Side-chain swaps in a nanobody against a DUF2247 family protein

The nanobody covered a patch of helix and adjoining loop on a DUF2247 family protein from Pseudomonas citronellolis, a largely nonpolar surface with some acidic residues. All structures and binding effects described here, however plausible, were computed rather than measured.

Target sequence: MVLDGGFCFSEAPWLGWGDIAYGLEHGFLSPVGVVEYAVEGLSAESPVEEYELACMTGDDASDVRECVGRLAASSAQDIEEAKKSWIFLIFLWVFNNKNKYRDPLGVLRSCMRILIIQSLLLL

Starting nanobody: QVQLQESGGGSVQPGGSLTLSCAASGYTDDIKFMGWFRQAPGKENEGVAAIIVKNDVPTYADSVKGRFTISRDNAKDTVYLRMNSLKPEDTAIYYCASSTGYGFKPESYDYWGQGTQVTVSS

Modelled complex:
Amino acid sequence: MVLDGGFCFSEAPWLGWGDIAYGLEHGFLSPVGVVEYAVEGLSAESPVEEYELACMTGDDASDVRECVGRLAASSAQDIEEAKKSWIFLIFLWVFNNKNKYRDPLGVLRSCMRILIIQSLLLL
Amino acid sequence: QVQLQESGGGSVQPGGSLTLSCAASGYTDDIKFMGWFRQAPGKENEGVAAIIVKNDVPTYADSVKGRFTISRDNAKDTVYLRMNSLKPEDTAIYYCASSTGYGFKPESYDYWGQGTQVTVSS
Repeated sequence: MVLDGGFCFSEAPWLGWGDIAYGLEHGFLSPVGVVEYAVEGLSAESPVEEYELACMTGDDASDVRECVGRLAASSAQDIEEAKKSWIFLIFLWVFNNKNKYRDPLGVLRSCMRILIIQSLLLL
Repeated sequence: QVQLQESGGGSVQPGGSLTLSCAASGYTDDIKFMGWFRQAPGKENEGVAAIIVKNDVPTYADSVKGRFTISRDNAKDTVYLRMNSLKPEDTAIYYCASSTGYGFKPESYDYWGQGTQVTVSS
């Protein structure tokens, strides 16, 4: 399941680049979604790497991963906080888009297996 | 070398609209960004809007977001700035610029037009 980058930007303004890298690595964001996220946050104060990322397309998947890696390396990140953020985003996304899924609870279960090995925080 | 020519400037009342055009000529293959800058009397040059040449993604200054729209016509090598809901503080000389680098600041832009005046007053 892949979330829109604009959705992630608007619903989770606390996300850092480590969180985005986590979502990209685990398939919750596509390279296009990461570019969308970068575009939404772009401002006059944005570092060069964010402008570089915003210039990319879906054809630049490996370049997107490398650029996100550089952005994530400059921030401290807690994997458990990243998981919590993605649990929130996935739940909200499925709730808002349940008409798009044949089995919304099945989709949630599949995503929670990726995020949580031993316990299901949402059950 | 890239040459940029602005047009479409003029006088308008508050709440009015104008569309600026920027025609690019010369060799443009290395250009990554095209954009609009403005300089009001007694103020520094500031970025207004920029568009990524590769994918047409726009970026806007906070002061114009929701009111201005940048777009491009690849067939004519032309960049447009549609300005709606104009305010007196939008009064400035507007410059078209292009860049081979990344950024929203004037120092990141390599080629500049001569400017076109936009005046918003009663």

Numbering ran sequentially along each chain, not by an antibody scheme. Initially, binder F33 in CDR1 lay against target Y51 and C55. CDR2 met target V39, L42, A54, C55 and D60, while CDR3 covered A44, V48, Y51, E52 and C55. Each design was compared with the best so far, called the reference.

With F to L at position 33, predicted affinity rose sharply. Phenylalanine had touched target Y51 and C55, whereas leucine touched only Y51. Binder N55 gained contact with C55, while I52 lost A54 and Y102 lost C55. The smaller side chain may have relieved crowding. This design became the reference.

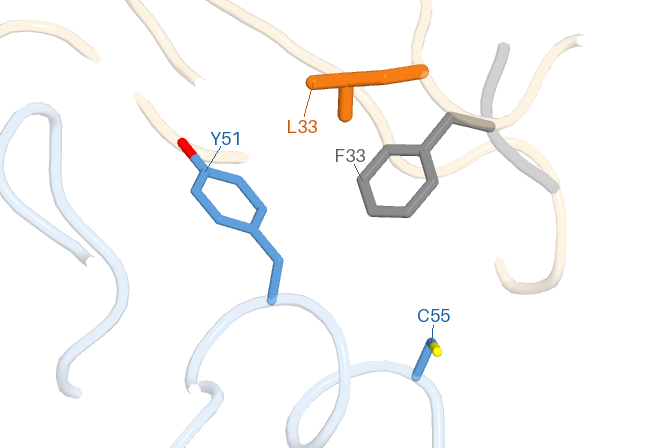
F to L at position 33 beside target Y51 and C55, with the old side chain gray, the new one orange and target residues blue. Dashes in these pictures mark polar contacts in a single prediction; some don't hold up in repeat predictions, and the text doesn't count them.

The next design combined T to G at position 59 in CDR2 with Y to L at 102 and G to D at 103 in CDR3, and the computed outcome was positive for binding. Glycine gave up threonine's packing against target L42. Leucine kept Y51 and E52 and exchanged V48 for C55, while aspartate took over V48. Binder I52 regained A54, and framework Y60 formed a backbone-to-backbone hydrogen bond with target A44. No swap could yet be credited alone, and all three were carried forward.

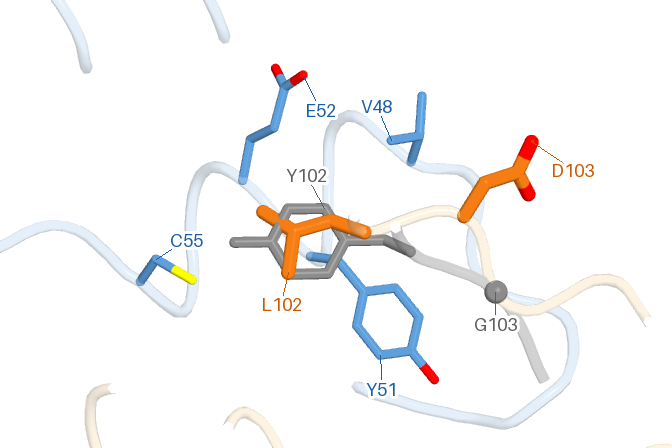
Y to L at 102 and G to D at 103, with target V48, Y51, E52 and C55.

The predicted change in binding for L to I at position 33 was a decrease. Both isomers touched target Y51, but binder I52 lost A54. Branching nearer the backbone may have fitted less well.

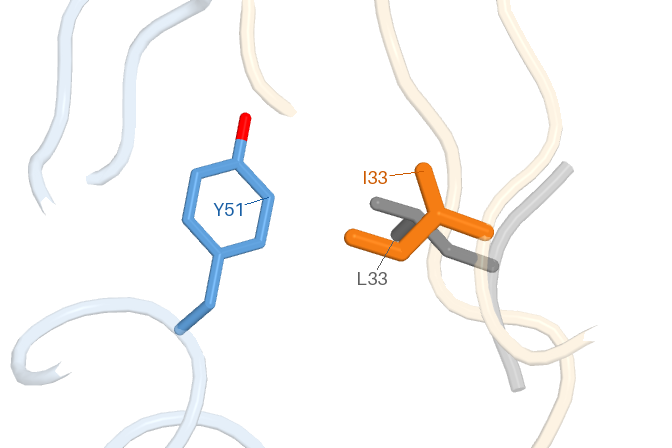
L to I at position 33, with target Y51.

For N to W at position 55 in CDR2, the model indicated severely impaired binding. Asparagine had hydrogen-bonded to the backbone of target A54, and the variant could not be placed reliably. The bulky indole probably could not reproduce that short polar link.

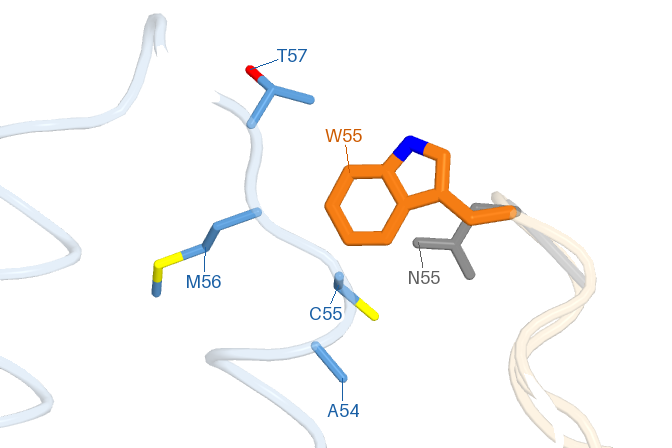
N to W at position 55, laid onto the reference pose, with target A54, C55, M56 and T57.

Restoring threonine, G to T at position 59, lowered predicted affinity. Glycine had only grazed target L42, S43, A44 and Y51. Threonine pressed against L42, S43 and Y51 and hydrogen-bonded to the L42 and S43 backbone. These added contacts did not explain the decline, though glycine may have let the target loop settle more comfortably.

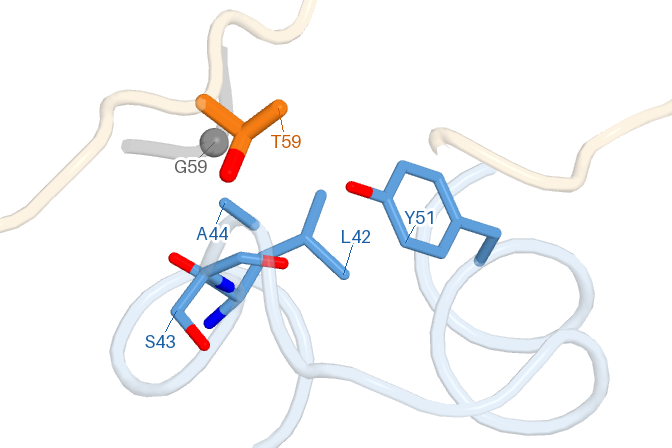
G to T at position 59, with target L42, S43, A44 and Y51.

Against the reference, N to Y at position 55 was computed to be strongly negative for binding. No dependable binding geometry emerged. Tyrosine can donate a hydrogen bond, but its hydroxyl probably lay too far out to replace asparagine's bond to target A54.

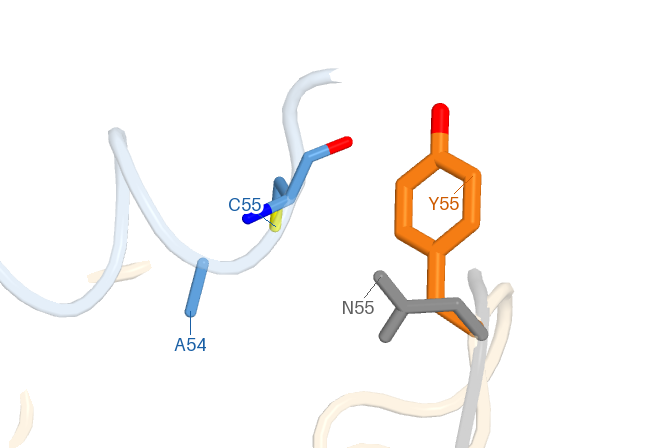
N to Y at position 55, laid onto the reference pose, with target A54 and C55.

Together, I to L at position 52 in CDR2, G to T at 59 and L to Y at 102 gave a large decrease in predicted binding. Leucine kept target Y51 and C55 but lost A54, threonine again bonded to the loop backbone, and tyrosine reached V48, which binder D103 lost. The Y60 bond to target A44 disappeared, as did one the reference made from binder K54 to the C55 backbone. Only threonine had been tested alone, so the loss could not be apportioned.

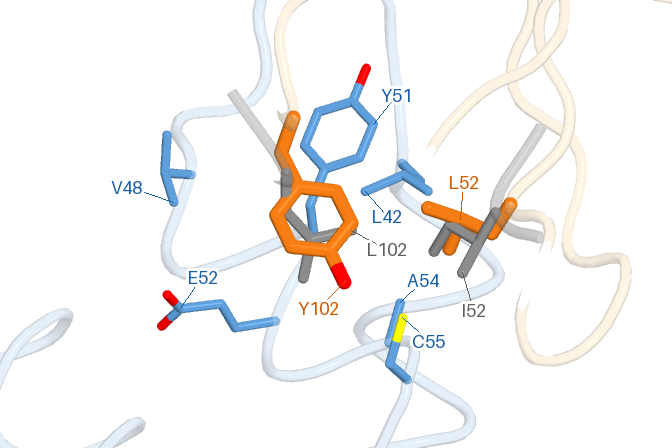
L to Y at 102 and I to L at 52, with target L42, V48, Y51, E52, A54 and C55.

Modelling I to M at position 52 gave greatly impaired binding. Isoleucine had nestled against target Y51, A54 and C55, whereas the variant's placement was uncertain. Methionine is also nonpolar, so its longer, more flexible shape was the likely problem.

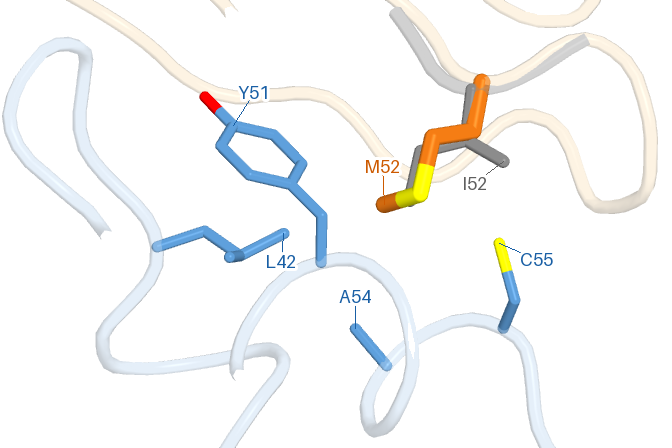
I to M at position 52, with target L42, Y51, A54 and C55.

With I to H at position 52, expected affinity fell steeply, and the complex could not be modelled with confidence. A flat, polar ring presumably suited the nonpolar surface of target Y51, A54 and C55 poorly.

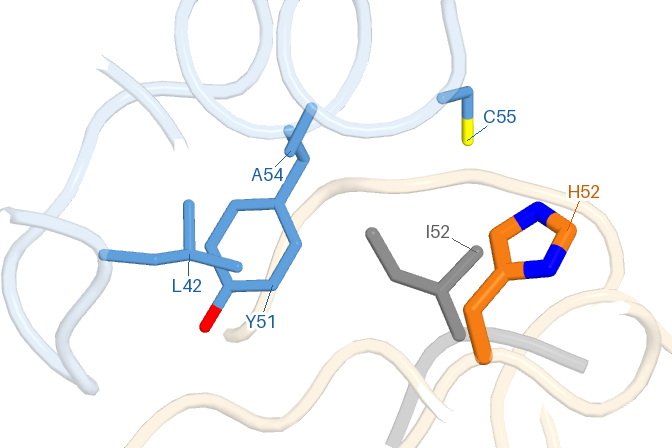
I to H at position 52, laid onto the reference pose, with target L42, Y51, A54 and C55.

The computed outcome of V to W at position 57 in CDR2 was markedly negative for binding. Valine had rested on target V39, and tryptophan yielded no reliable complex, suggesting too little room for its rings.

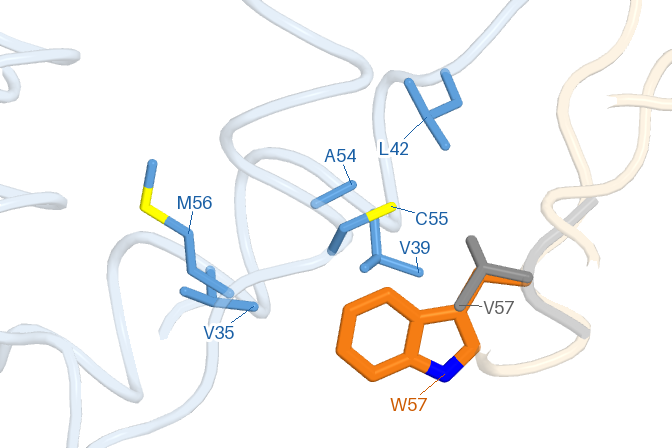
V to W at position 57, with target V35, V39, L42, A54, C55 and M56.

For G to T at position 59, D to Y at 103 and F to R at 104, the predicted change in binding was a large decrease, with no trustworthy placement. Aspartate had touched target V48, and phenylalanine A44 and Y51. Putting a charge into that nonpolar CDR3 contact may have been costly, but arginine was not tested alone.

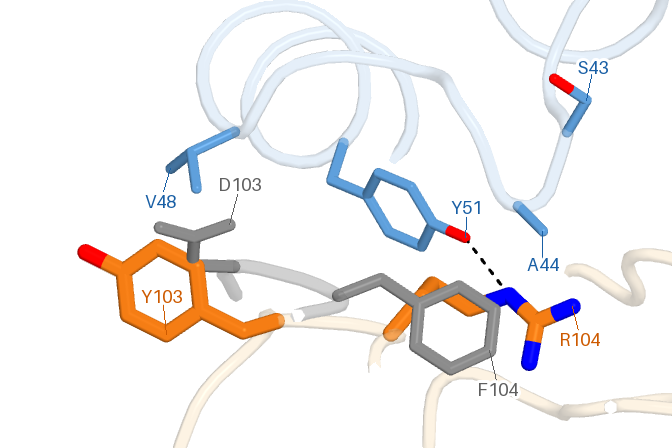
F to R at 104 and D to Y at 103, with target S43, A44, V48 and Y51.

The model returned much poorer binding for L to V at position 102. Leucine had spanned target Y51, E52 and C55, while the variant had no well-supported orientation. Valine, shorter and branched beside the backbone, may have lacked the reach.

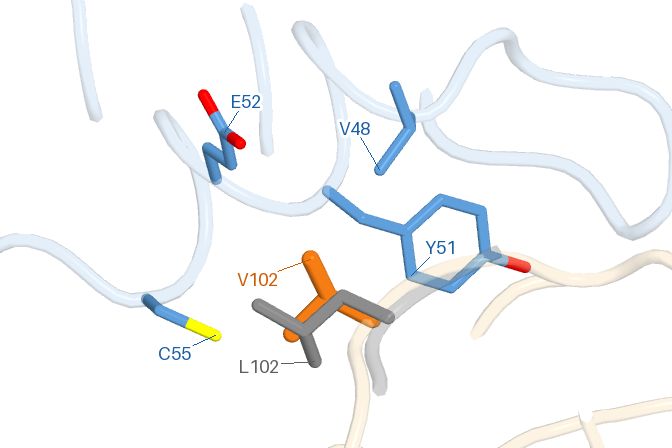
L to V at position 102, with target V48, Y51, E52 and C55.

Introducing L to I at position 102 also made predicted affinity fall sharply. Isoleucine retained target Y51 and E52 but missed C55. Since it matches leucine in size, the branch point it shares with valine seemed the likelier cause.

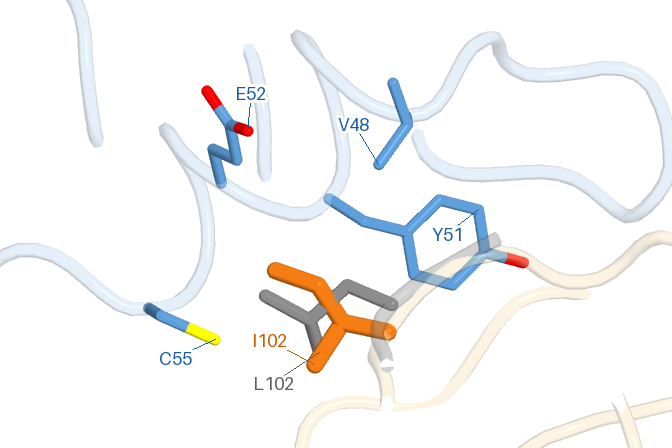
L to I at position 102, with target V48, Y51, E52 and C55.

Computed against the reference, P to Y at position 58 in CDR2 was strongly negative for binding. Both residues merely brushed target L42, although binder I52 lost A54. Direct contacts explained little, and proline's rigidity may have helped hold CDR2 in shape.

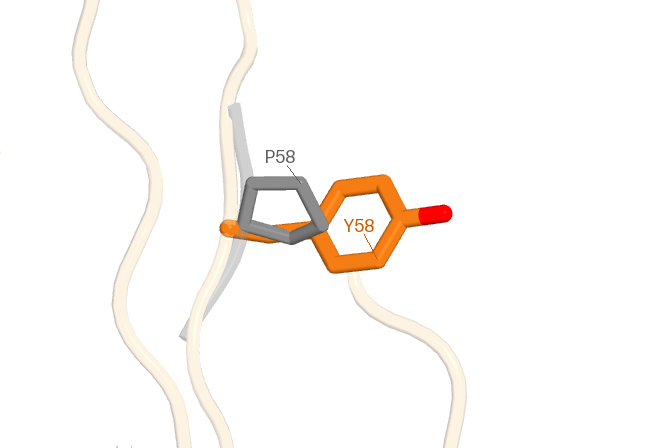
P to Y at position 58, with no target residue close enough to draw.

Combining P to V at position 58, L to I at 102 and F to Y at 104 produced a large predicted decrease in binding and an unresolved binding mode. Isoleucine had already fared badly alone, so the effects of removing proline and of adding a hydroxyl near target A44 and Y51 remained unknown.

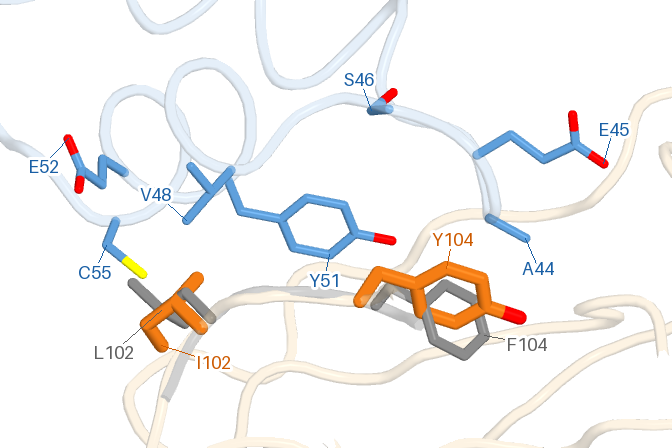
F to Y at 104 and L to I at 102, with target A44, E45, S46, V48, Y51, E52 and C55.

For Y to F at position 109 in CDR3, the model indicated improved binding. Neither residue made steady contact with the target, but binder A50 gained contact with target Y51. Removing the hydroxyl may have subtly reshaped the nanobody, an indirect effect the contacts could not establish. This design became the reference.

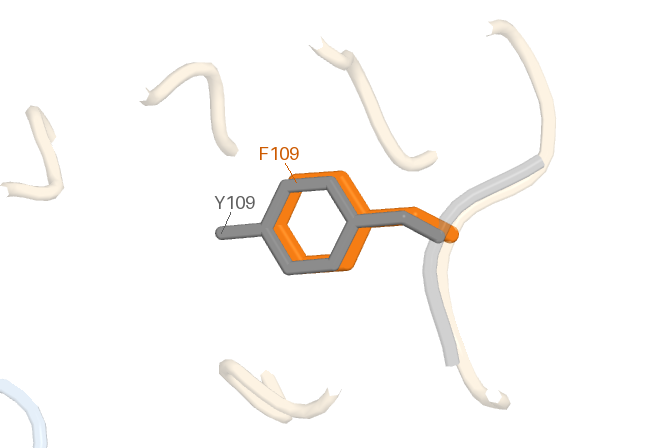
Y to F at position 109, with no target residue close enough to draw.

With K to L at position 54, P to A at 58 and F to W at 104, predicted affinity dropped substantially. Leucine could not make lysine's hydrogen bond to the target C55 backbone, and alanine, like proline, only skimmed L42. Tryptophan kept A44 and Y51 and added S43, but binder A50 lost Y51 and I52 lost A54. Any of the swaps could have contributed.

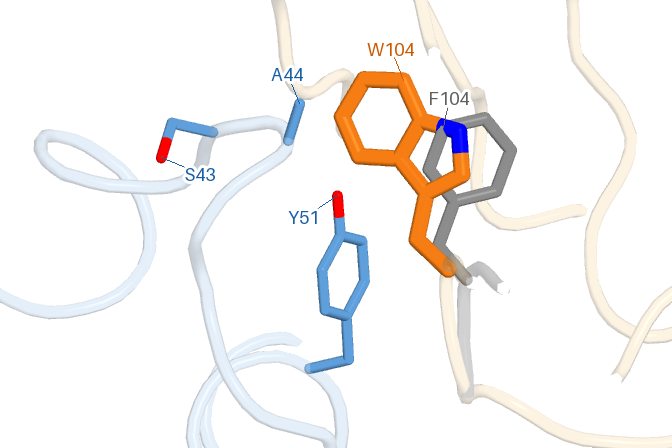
F to W at position 104, with target S43, A44 and Y51.

The computed outcome of I to R at position 52, G to K at 59 and L to F at 102 was heavily negative for binding, and the nanobody could not be positioned with assurance. Long, charged side chains and a rigid ring had replaced compact residues around target Y51, plausibly crowding it, though their effects were not separable.

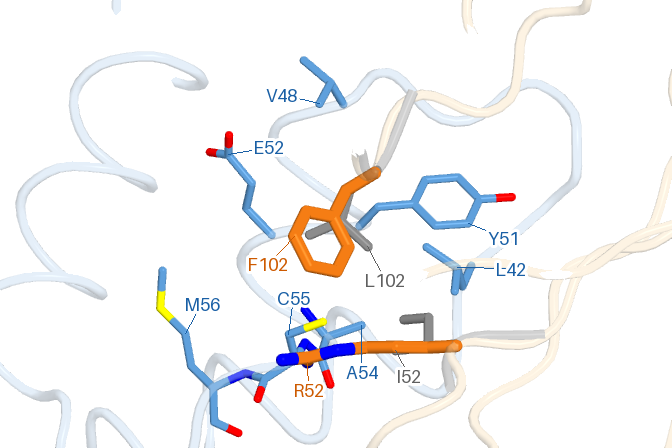
L to F at 102 and I to R at 52, laid onto the reference pose, with target L42, V48, Y51, E52, A54, C55 and M56.

The best design carried L33, G59, L102, D103 and F109. Its predicted binding far exceeded that of the start, and its interface was modelled with confidence.

Final nanobody: QVQLQESGGGSVQPGGSLTLSCAASGYTDDIKLMGWFRQAPGKENEGVAAIIVKNDVPGYADSVKGRFTISRDNAKDTVYLRMNSLKPEDTAIYYCASSTGLDFKPESFDYWGQGTQVTVSS

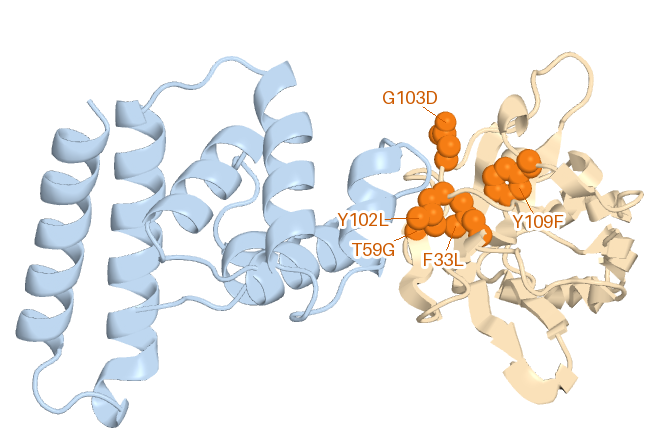
The final complex, with the target pale blue, the binder pale orange and side chains that differ from the start as orange spheres.

Overall, the predictions favored a close nonpolar fit around target Y51, supplied by binder L33, A50, I52, L102 and F104. Shape mattered, with leucine preferred at 33 and 102 and isoleucine at 52. Small V57 covered target V39, and D103 touched V48. Binder K54, N55 and Y60 hydrogen-bonded to the target backbone at C55, A54 and A44, respectively, although only N55 was tested alone. Glycine at 59, proline at 58 and phenylalanine at 109 were favored despite little direct contact. Binder D62 lay near the like-charged target E45, a possible liability that went untested. The predictions argued against large aromatics at 55, 57 and 58, longer or polar residues at 52, and branching beside the backbone at 33, 59 and 102, even where it added contacts.